# Designing an Antibody Fv Against the YokE-like PH Domain-Containing Protein

Target, YokE-like PH domain-containing protein: MNPILTAAKQLLHKEEKILSTLKCSLTGYTITHKVPYPGMLLATNQRLLFFSQYKNTFIAEFDYEKILSIETKRRIFDKKIIFYYEDEYITLGYITSSNVEAFIDLLQRNSKTSTGL

Starting antibody Fv, heavy chain (HC) then light chain (LC), each numbered sequentially from 1: VH: EVQLVESGGGLVQPDGSLRLSCAVSGYLSSGYITINWIRQTPGKGLEWVASVTRSGMKVYNPSVKGRITISRDGSKNTFYLQMNSLRAEDTAVYYCAKLDEGGGTLYFGVWGQGTLVTVSS VL: DIQLTQSPSSLSASVGDRVTITCRASKSVIYDGKNYLNWYQQKPGRAPKLLIYAASTLQSGVPSRFSGSGSGTHFTLTISSLQPEDFATYYCQQTYAFPYTFGQGTKVEIK

The predicted pose of the binder on its target:
């Protein structure tokens, strides 16, 4: 079993399920102050979690209701997801998972954000 | 000027729970404040525990493995550290500190006085 | 984790002495040309107090006898003329990456 998934299962609440995962790097001014951290983003039925790749050097937790907008920037070899989390932007890069669009749809549903389309 | 005051420390039994508070005052013009909890023991020195931004993003040291929850009461500028399943190694002085930015880097510019947590049977 | 190792762990010195404390990081703490390395002073029973940030920038209100230098993995705190109020423990600390980490401390004692 993936070591990150093993660690995550130890932290899940009763009735909490992992709905989708995304291998990516998390960047944000308040996390590494301009240094991307590789890891795994886990969308559960209750919250959004990020586990860093190397022995879980940190764990970040996001409340769905605080995600105010979700943007994507796409190039052939570089997809980025940017979400506005209350008063700061959180950037996900180096996405290696193939389920990016499904993951974004899940985030939009759980955060109740919309593209206005 | 920003001031931080911790409270809620005390004596607690193993496997007990305790909630620490960090009251923030003097915060008039900044829309953003990032509070960190740092603990200190004679054996392990200073150890970073957790961070919470004004927005509520929470970051934890894995060493506390889901036993610690950091949060904020937005209406009162108070930050909390909920500590569960306490162990002897959690005995420490707990500080809250404000993460500041200057010169393009980050540092803990303001600290509270600390609150002592003692875990004993 | 980025480990910070201070040297020496303790020292005894006289008022007026020049004191040098070193901090070695297990990994470089430079990003975009800036060193994410800070120095704090702690007196018994008190919280740490910031002295220096960005390796060499003196915090407002800190006496000019304190200075910092170094880059990457090797850093130095210098007290050019030790005063009685400088009797304390000194810590280096990095904010380059989570988890934020501190050196083990250097205790400066009066001889």
């Amino acid at each position: 079993m993936n070591p990150i998934l093993t660690a995550a299962k130890q932290l899940l609440h009763k009735e909490e399920k992992i709905l989708s995962t995304l291998k990516c790097s998390l960047t944000g001014y308040t996390i590494t102050h301009k240094v991307p951290y590789p890891g795994m983003l886990l969308a559960t039925n209750q919250r959004l979690l990020f586990f860093s790749q190397y022995k879980n050097t940190f764990i970040a937790e996001f409340d769905y209701e605080k995600i105010l907008s979700i943007e994507t920037k796409r190039r052939i070899f570089d997809k980025k997801i940017i979400f506005y989390y209350e008063d700061e932007y959180i950037t996900l890069g180096y996405i290696t998972s193939s389920n990016v669009e499904a993951f974004i749809d899940l985030l939009q549903r759980n955060s109740k954000t919309s593209t206005g389309l | 000027e920003v001031q931080l005051v911790e409270s809620g420390g005390g004596l607690v039994q193993p496997d007990g729970s305790l909630r620490l508070s960090c009251a923030v005052s003097g915060y008039l013009s900044s829309g953003y404040i990032t509070i960190n909890w740092i603990r200190q023991t004679p054996g392990k020195g200073l150890e970073w525990v957790a961070s919470v931004t004004r927005s509520g993003m929470k970051v934890y040291n894995p060493s506390v493995k889901g036993r610690i929850t950091i949060s904020r009461d937005g209406s009162k500028n108070t930050f909390y550290l909920q500590m569960n399943s306490l162990r002897a190694e959690d005995t420490a002085v707990y500080y809250c500190a404000k993460l500041d930015e200057g010169g393009g880097t980050l540092y803990f510019g303001v600290w509270g006085q600390g609150t002592l947590v003692t875990v004993s049977s | 984790d980025i480990q910070l190792t201070q040297s020496p762990s303790s020292l005894s010195a006289s008022v007026g002495d020049r004191v040098t404390i070193t901090c070695r990081a297990s990994k470089s703490v430079i990003y975009d040309g800036k060193n994410y390395l800070n120095w704090y002073q702690q007196k018994p029973g008190r919280a740490p107090k910031l002295l220096i940030y960005a390796a060499s920038t003196l915090q407002s209100g800190v006496p000019s006898r304190f200075s910092g230098s170094g880059s990457g993995t090797h850093f130095t705190l210098t007290i050019s003329s030790l005063q009685p109020e400088d009797f304390a423990t000194y810590y280096c600390q990095q904010t380059y990456a989570f988890p934020y980490t501190f050196g083990q401390g250097t205790k400066v004692e009066i001889k």

Every structure and every change in affinity described here was computed; none was measured in a laboratory.

## Step 1: HC S55R, HC Y60I and LC Y100E

The first step combined HC S55R and HC Y60I, both in CDR-H2, with LC Y100E in CDR-L3. Predicted affinity decreased sharply, and the starting design remained the reference. There, HC S55 hydrogen-bonded to the target's E88, HC Y60 shared a backbone-to-backbone hydrogen bond with I59, and LC Y100 had no steady partner. None of the three new side chains could be placed reliably. The old contacts do not explain the size of the loss, since an arginine near acidic E88 would be expected to suit it on charge.

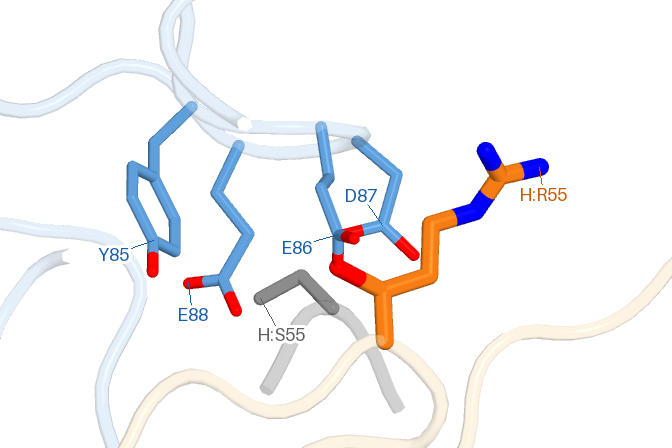
HC S55R near the target's Y85, E86, D87 and E88, with the old side chain in gray, the new one in orange and target residues in blue. These views use one predicted model apiece and draw its polar contacts as dashes; some don't hold up in repeat predictions, and the text doesn't count them.

## Step 2: HC R54K, HC G104D and LC F98G

This step joined HC R54K in CDR-H2, HC G104D in CDR-H3 and LC F98G in CDR-L3. It brought a large decrease in predicted affinity, so the reference was kept. HC R54 had only grazed the target's D87, and HC G104 had touched nothing steadily. LC F98 had done more: its ring packed on I31 and F58, while its backbone hydrogen-bonded to Y37. Glycine has no side chain to fill that nonpolar spot, which may have contributed, although the three mutations were not separated.

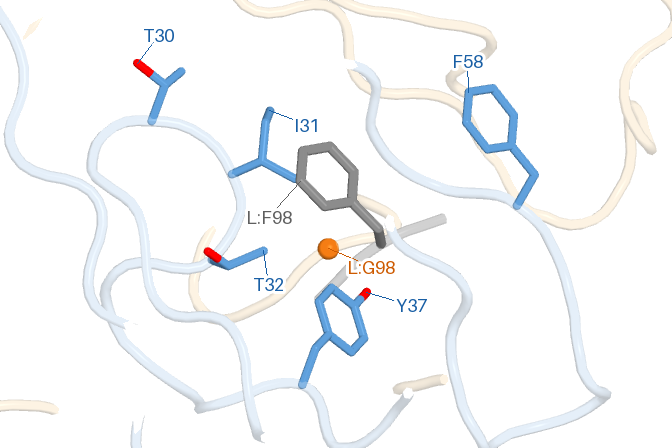
LC F98G near the target's T30, I31, T32, Y37 and F58.

## Step 3: HC M57D

A single mutation in CDR-H2, HC M57D, was tried next. Predicted affinity decreased sharply again, and the reference did not change. HC M57 had packed on the target's T30, I31 and F62. No dependable position was modelled for the aspartate, but a charged side chain is probably a poor replacement for a nonpolar one beside I31 and F62.

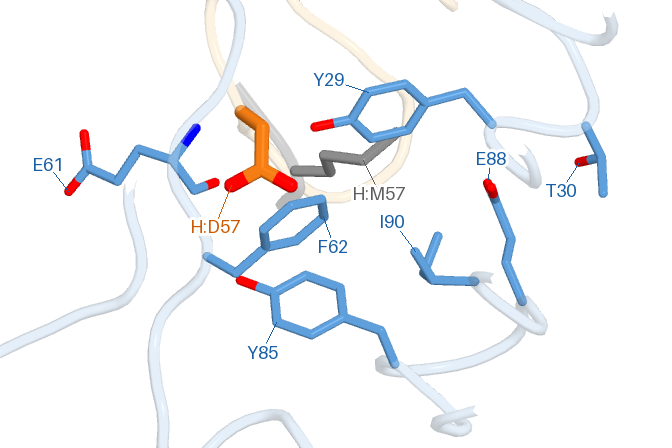
HC M57D near the target's Y29, T30, E61, F62, Y85, E88 and I90.

## Step 4: LC T95Y

Step 4 made LC T95Y in CDR-L3. Predicted affinity was essentially unchanged, and the reference stayed in place. The threonine had made slight contact with the target's H33; the tyrosine made equally slight contact with I31. Elsewhere, HC S55 came to pack on Y85. The larger aromatic side chain probably mattered little because it found no substantial contact.

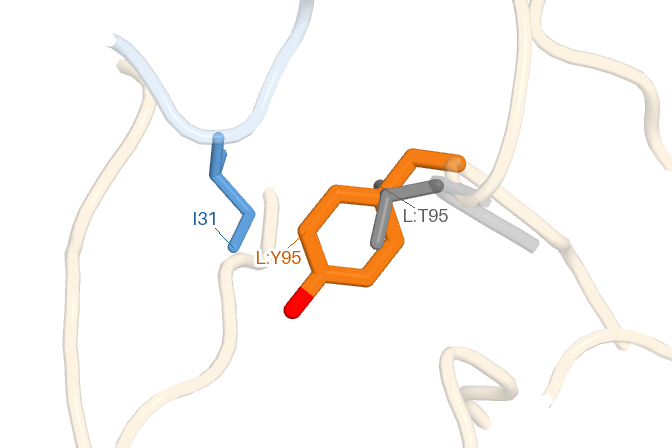
LC T95Y near the target's I31.

## Step 5: HC K58Q

HC K58Q, in CDR-H2, replaced a positively charged side chain with a neutral, polar one. Predicted affinity decreased, and lysine was retained in the reference. Both residues formed the backbone-to-backbone hydrogen bond with the target's E61, but only the lysine also packed on E61. HC R54 gained packing on T30, which evidently did not compensate. The likely reason is the loss of a positive charge beside an acidic residue.

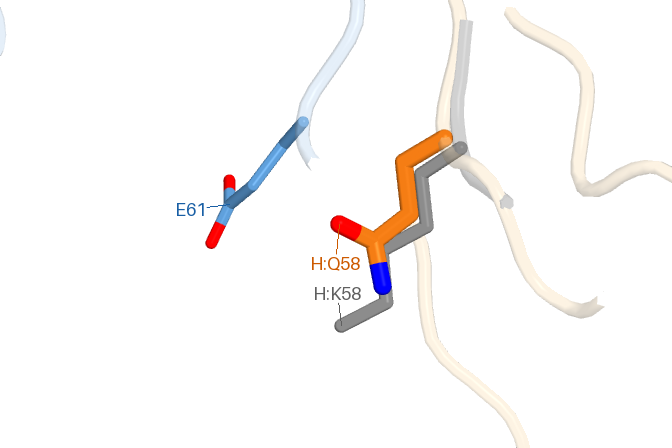
HC K58Q near the target's E61.

## Step 6: LC F98S

Here LC F98 in CDR-L3, mutated in company in Step 2, was changed alone, to serine. Predicted affinity decreased, and the reference kept its phenylalanine. That residue's packing on the target's I31 and F58 had no confirmed substitute, as the serine could not be positioned with confidence. Serine is small and polar, so it was probably unable to cover the same nonpolar surface.

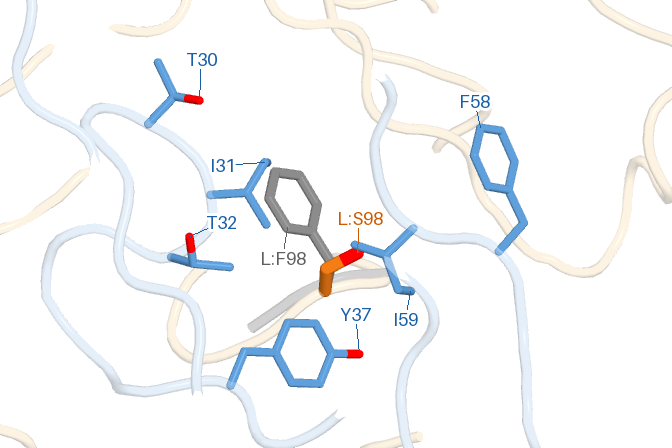
LC F98S near the target's T30, I31, T32, Y37, F58 and I59.

## Step 7: HC S55N, LC Y36F and LC Y96S

Three mutations came together: HC S55N in CDR-H2, LC Y36F in CDR-L1 and LC Y96S in CDR-L3. The combination decreased predicted affinity and was not carried forward. In the reference, HC S55 hydrogen-bonded to the target's E88, LC Y36 lightly touched H33, and LC Y96 packed on V35. The replacements had no trustworthy placement. Losing the LC Y96 ring beside V35 may have hurt, but the contributions cannot be divided.

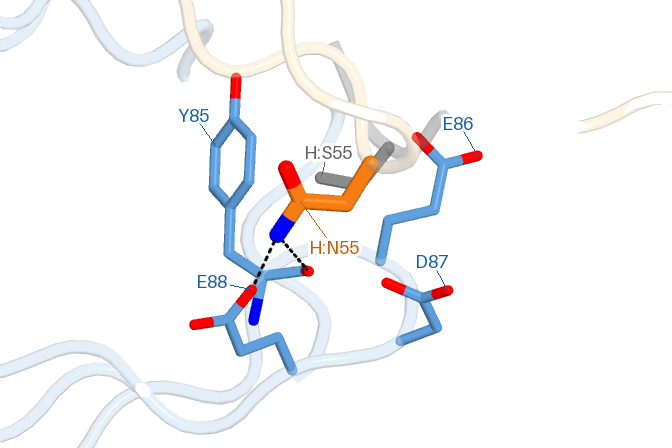
HC S55N near the target's Y85, E86, D87 and E88.

## Step 8: HC T53Y, HC S55Y and LC F98Y

This step introduced three tyrosines: HC T53Y and HC S55Y in CDR-H2, and LC F98Y in CDR-L3. Predicted affinity fell by a large margin, leaving the reference as it was. HC T53 had packed on the target's T30, HC S55 had hydrogen-bonded to E88, and LC F98 had packed on I31 and F58. No new contacts could be assigned with confidence. Two much bulkier side chains in CDR-H2 may have been hard to accommodate, but no single tyrosine can be blamed.

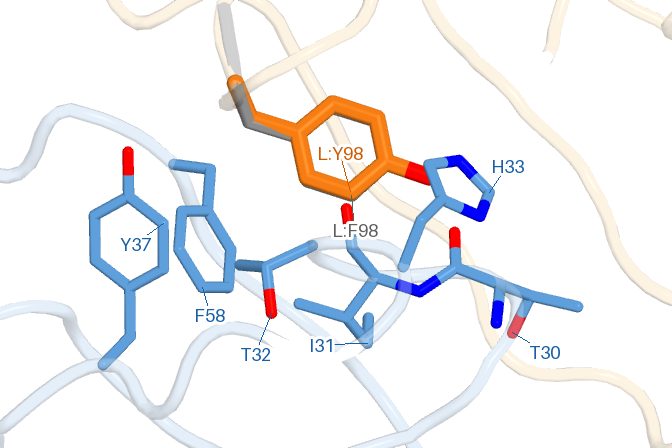
LC F98Y, laid onto the earlier design's pose, near the target's T30, I31, T32, H33, Y37 and F58.

## Step 9: HC E101I

HC E101I exchanged an acidic residue in CDR-H3 for a nonpolar one. The result was a sharp decrease in predicted affinity, and the glutamate stayed in the reference. HC E101 had no steady contact with the target, and the isoleucine had no reliable modelled position. The contacts therefore leave this loss unexplained.

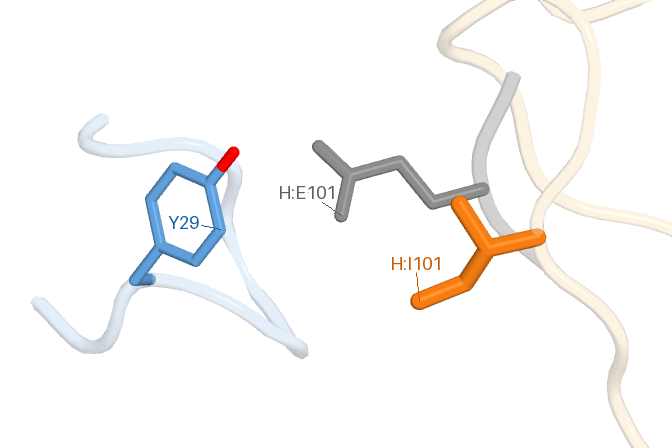
HC E101I near the target's Y29.

## Step 10: LC F98R

LC F98 was next changed to arginine. Predicted affinity decreased, and the reference again kept phenylalanine. The original ring had packed on the target's I31 and F58; where the arginine would sit remained uncertain. A positive charge is probably a poor match for those two nonpolar neighbors.

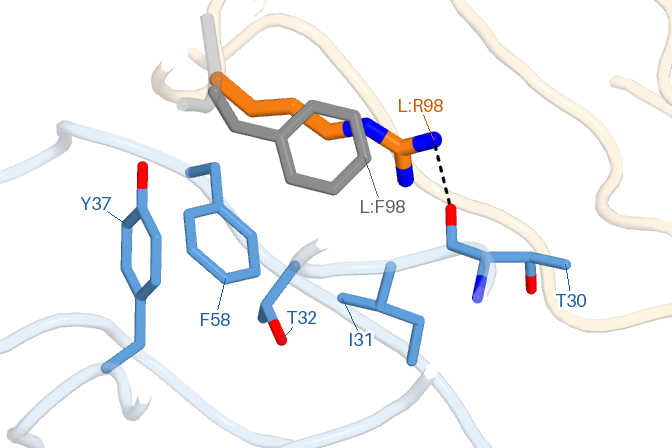
LC F98R near the target's T30, I31, T32, Y37 and F58.

## Step 11: HC E101S

HC E101S returned to the CDR-H3 position of Step 9, this time with a small, polar residue. Predicted affinity decreased, though less severely than with isoleucine, and the reference was unchanged. Neither the glutamate nor the serine had a dependable contact with the target, so once more the contacts do not account for the result.

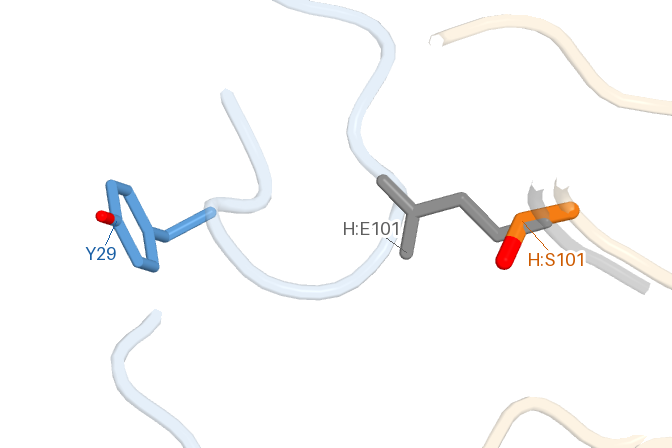
HC E101S near the target's Y29.

## Step 12: LC A97G

LC A97G, in CDR-L3, removed a single methyl group. Predicted affinity increased, and the design carrying LC G97 became the new reference. The gain did not come from added contact at this position: alanine had packed on the target's Y37, whereas glycine only brushed it, and HC T53 lost its packing on T30. Glycine's smaller size and greater flexibility may have let the loop settle differently, as LC F98 now packed on T32, H33 and F58.

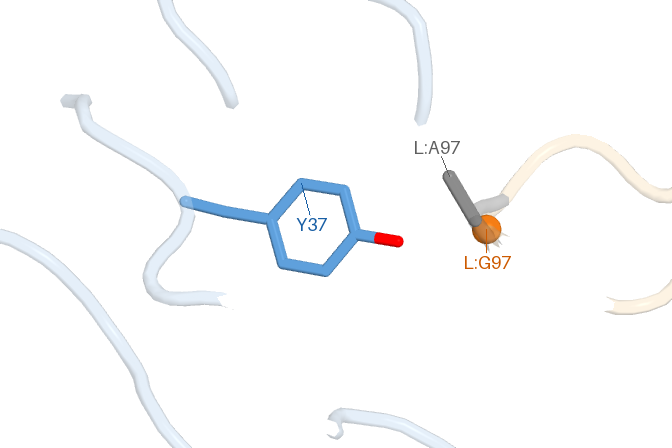
LC A97G near the target's Y37.

## Step 13: LC F98S in the LC G97 reference

The LC F98S mutation was repeated in the new reference. Predicted affinity decreased sharply, a larger drop than in Step 6, and phenylalanine stayed. Its packing on the target's T32, H33 and F58 was put at risk, along with its backbone hydrogen bond to Y37; the serine's own contacts could not be established. As before, a small polar side chain probably could not replace the large aromatic one.

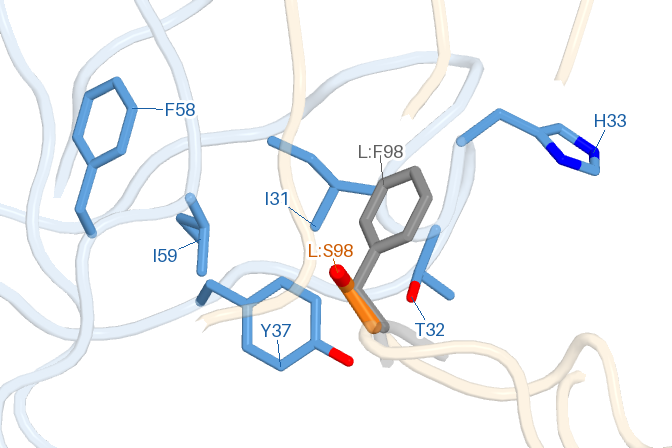
LC F98S near the target's I31, T32, H33, Y37, F58 and I59.

## Step 14: LC Y36L

LC Y36L, in CDR-L1, replaced an aromatic side chain with an aliphatic one. Predicted affinity decreased, and the reference kept its tyrosine. LC Y36 had packed on the target's K34, while the leucine only skimmed H33. LC Y31 gained a side-chain hydrogen bond to the backbone of H33, and HC L106 moved its packing from T32 to H33, but HC R72 lost a salt bridge with E86. The lost packing and lost charge pairing probably outweighed the gains.

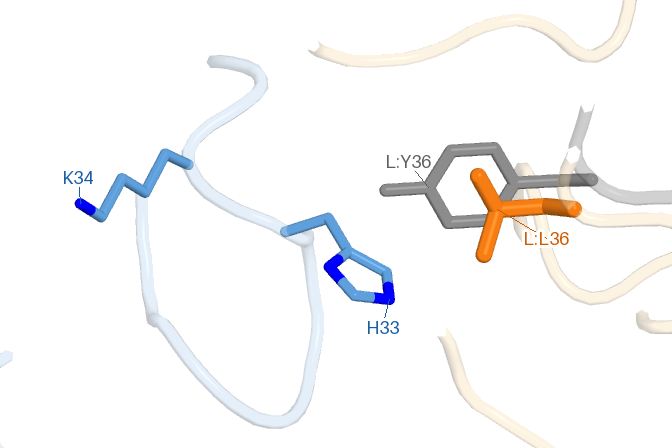
LC Y36L near the target's H33 and K34.

## Step 15: LC Y100L

LC Y100L, in CDR-L3, was another exchange of aromatic for aliphatic. Predicted affinity held steady, and the reference was not replaced. The tyrosine had lightly touched the target's T32; the leucine lightly touched T32 and I31. With so little contact before or after, the side chain probably contributed little here.

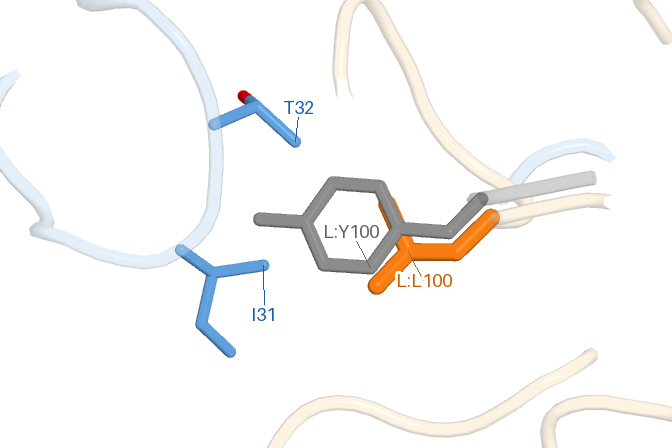
LC Y100L near the target's I31 and T32.

## Step 16: HC E101S, LC F98M and LC P99N

This step combined HC E101S in CDR-H3 with LC F98M and LC P99N, neighbors in CDR-L3. Predicted affinity increased by a large margin, and all three mutations entered the reference. LC M98 packed on the target's Y29, Y37 and F58, and its backbone hydrogen bond moved from Y37 to N56. LC P99 had packed on T57; LC N99 packed on N56, hydrogen-bonded to it through its backbone, and hydrogen-bonded to the backbone of T57 through its side chain. HC S101 made only slight contact with T32.

The whole antibody also shifted on the target. HC T53 and HC M57 gained packing on Y29, while HC K58 lost its packing on E61. Asparagine's polar side chain, which can hydrogen-bond where proline's cannot, plausibly helped, but no variant isolated any of the three mutations.

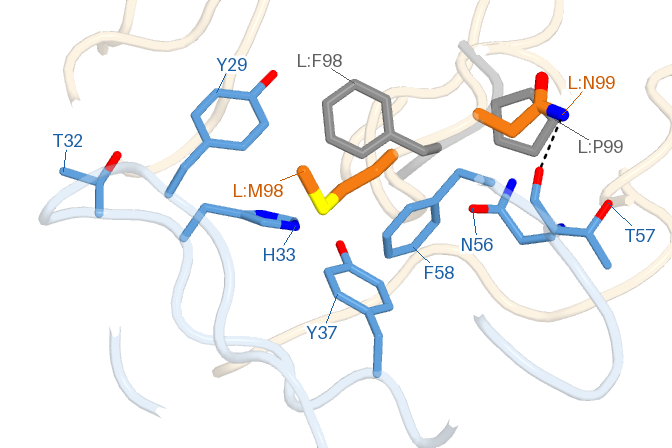
LC F98M and LC P99N near the target's Y29, T32, H33, Y37, N56, T57 and F58.

## The final design

The best design was the one from Step 16, carrying LC A97G, HC E101S, LC F98M and LC P99N. Its predicted affinity was far higher than that of the starting antibody, and its interface was modelled with moderate confidence.

Final antibody Fv, HC then LC: VH: EVQLVESGGGLVQPDGSLRLSCAVSGYLSSGYITINWIRQTPGKGLEWVASVTRSGMKVYNPSVKGRITISRDGSKNTFYLQMNSLRAEDTAVYYCAKLDSGGGTLYFGVWGQGTLVTVSS VL: DIQLTQSPSSLSASVGDRVTITCRASKSVIYDGKNYLNWYQQKPGRAPKLLIYAASTLQSGVPSRFSGSGSGTHFTLTISSLQPEDFATYYCQQTYGMNYTFGQGTKVEIK

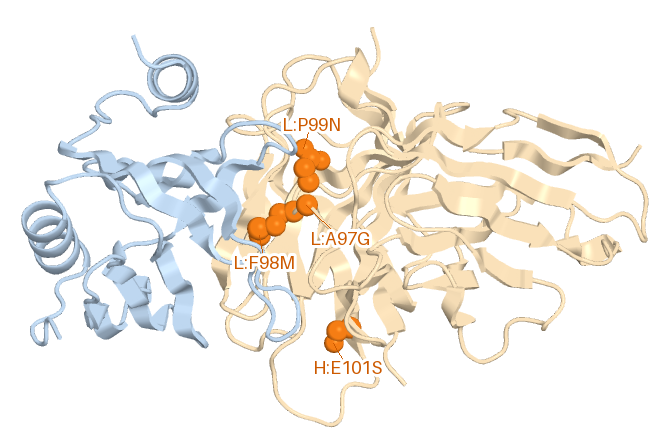
The whole final complex, with the target in pale blue, the antibody in pale orange and the side chains that differ from the start shown as orange spheres.

## What this target wants from a binder

The predictions favored a substantial nonpolar side chain at LC 98, facing the target's F58 and its neighbors. Phenylalanine served well and methionine belonged to the best combination; serine and arginine lowered predicted affinity on their own, and glycine and tyrosine appeared only in losing groups. HC 57 likewise favored methionine, which finally packed on Y29, A60 and F62, and aspartate there is best avoided.

Beside the target's acidic residues, positive charge looked useful. Lysine was preferred to glutamine at HC 58, and in the final model HC R54, HC K65 and HC R72 formed salt bridges with E88, E61 and E86. Near K34, tyrosine was preferred to leucine at LC 36. LC Y96, which packed on V35, is also worth keeping, though its serine variant was never tested alone.

In CDR-L3, glycine was favored at LC 97. Asparagine at LC 99 is promising for its hydrogen bonds around N56 and T57, but its share of the gain is unknown. LC 95 tolerated tyrosine and LC 100 tolerated leucine, so neither side chain seemed critical; glutamate at LC 100 appeared only in a losing group.

Two positions call for caution. At HC 55, arginine, asparagine and tyrosine all appeared in losing groups, so serine is the safer choice, without proof that any one replacement was harmful. At HC 101, isoleucine and serine each lowered predicted affinity alone, yet serine was part of the best combination. Its value may depend on its surroundings, and the contacts do not settle the question.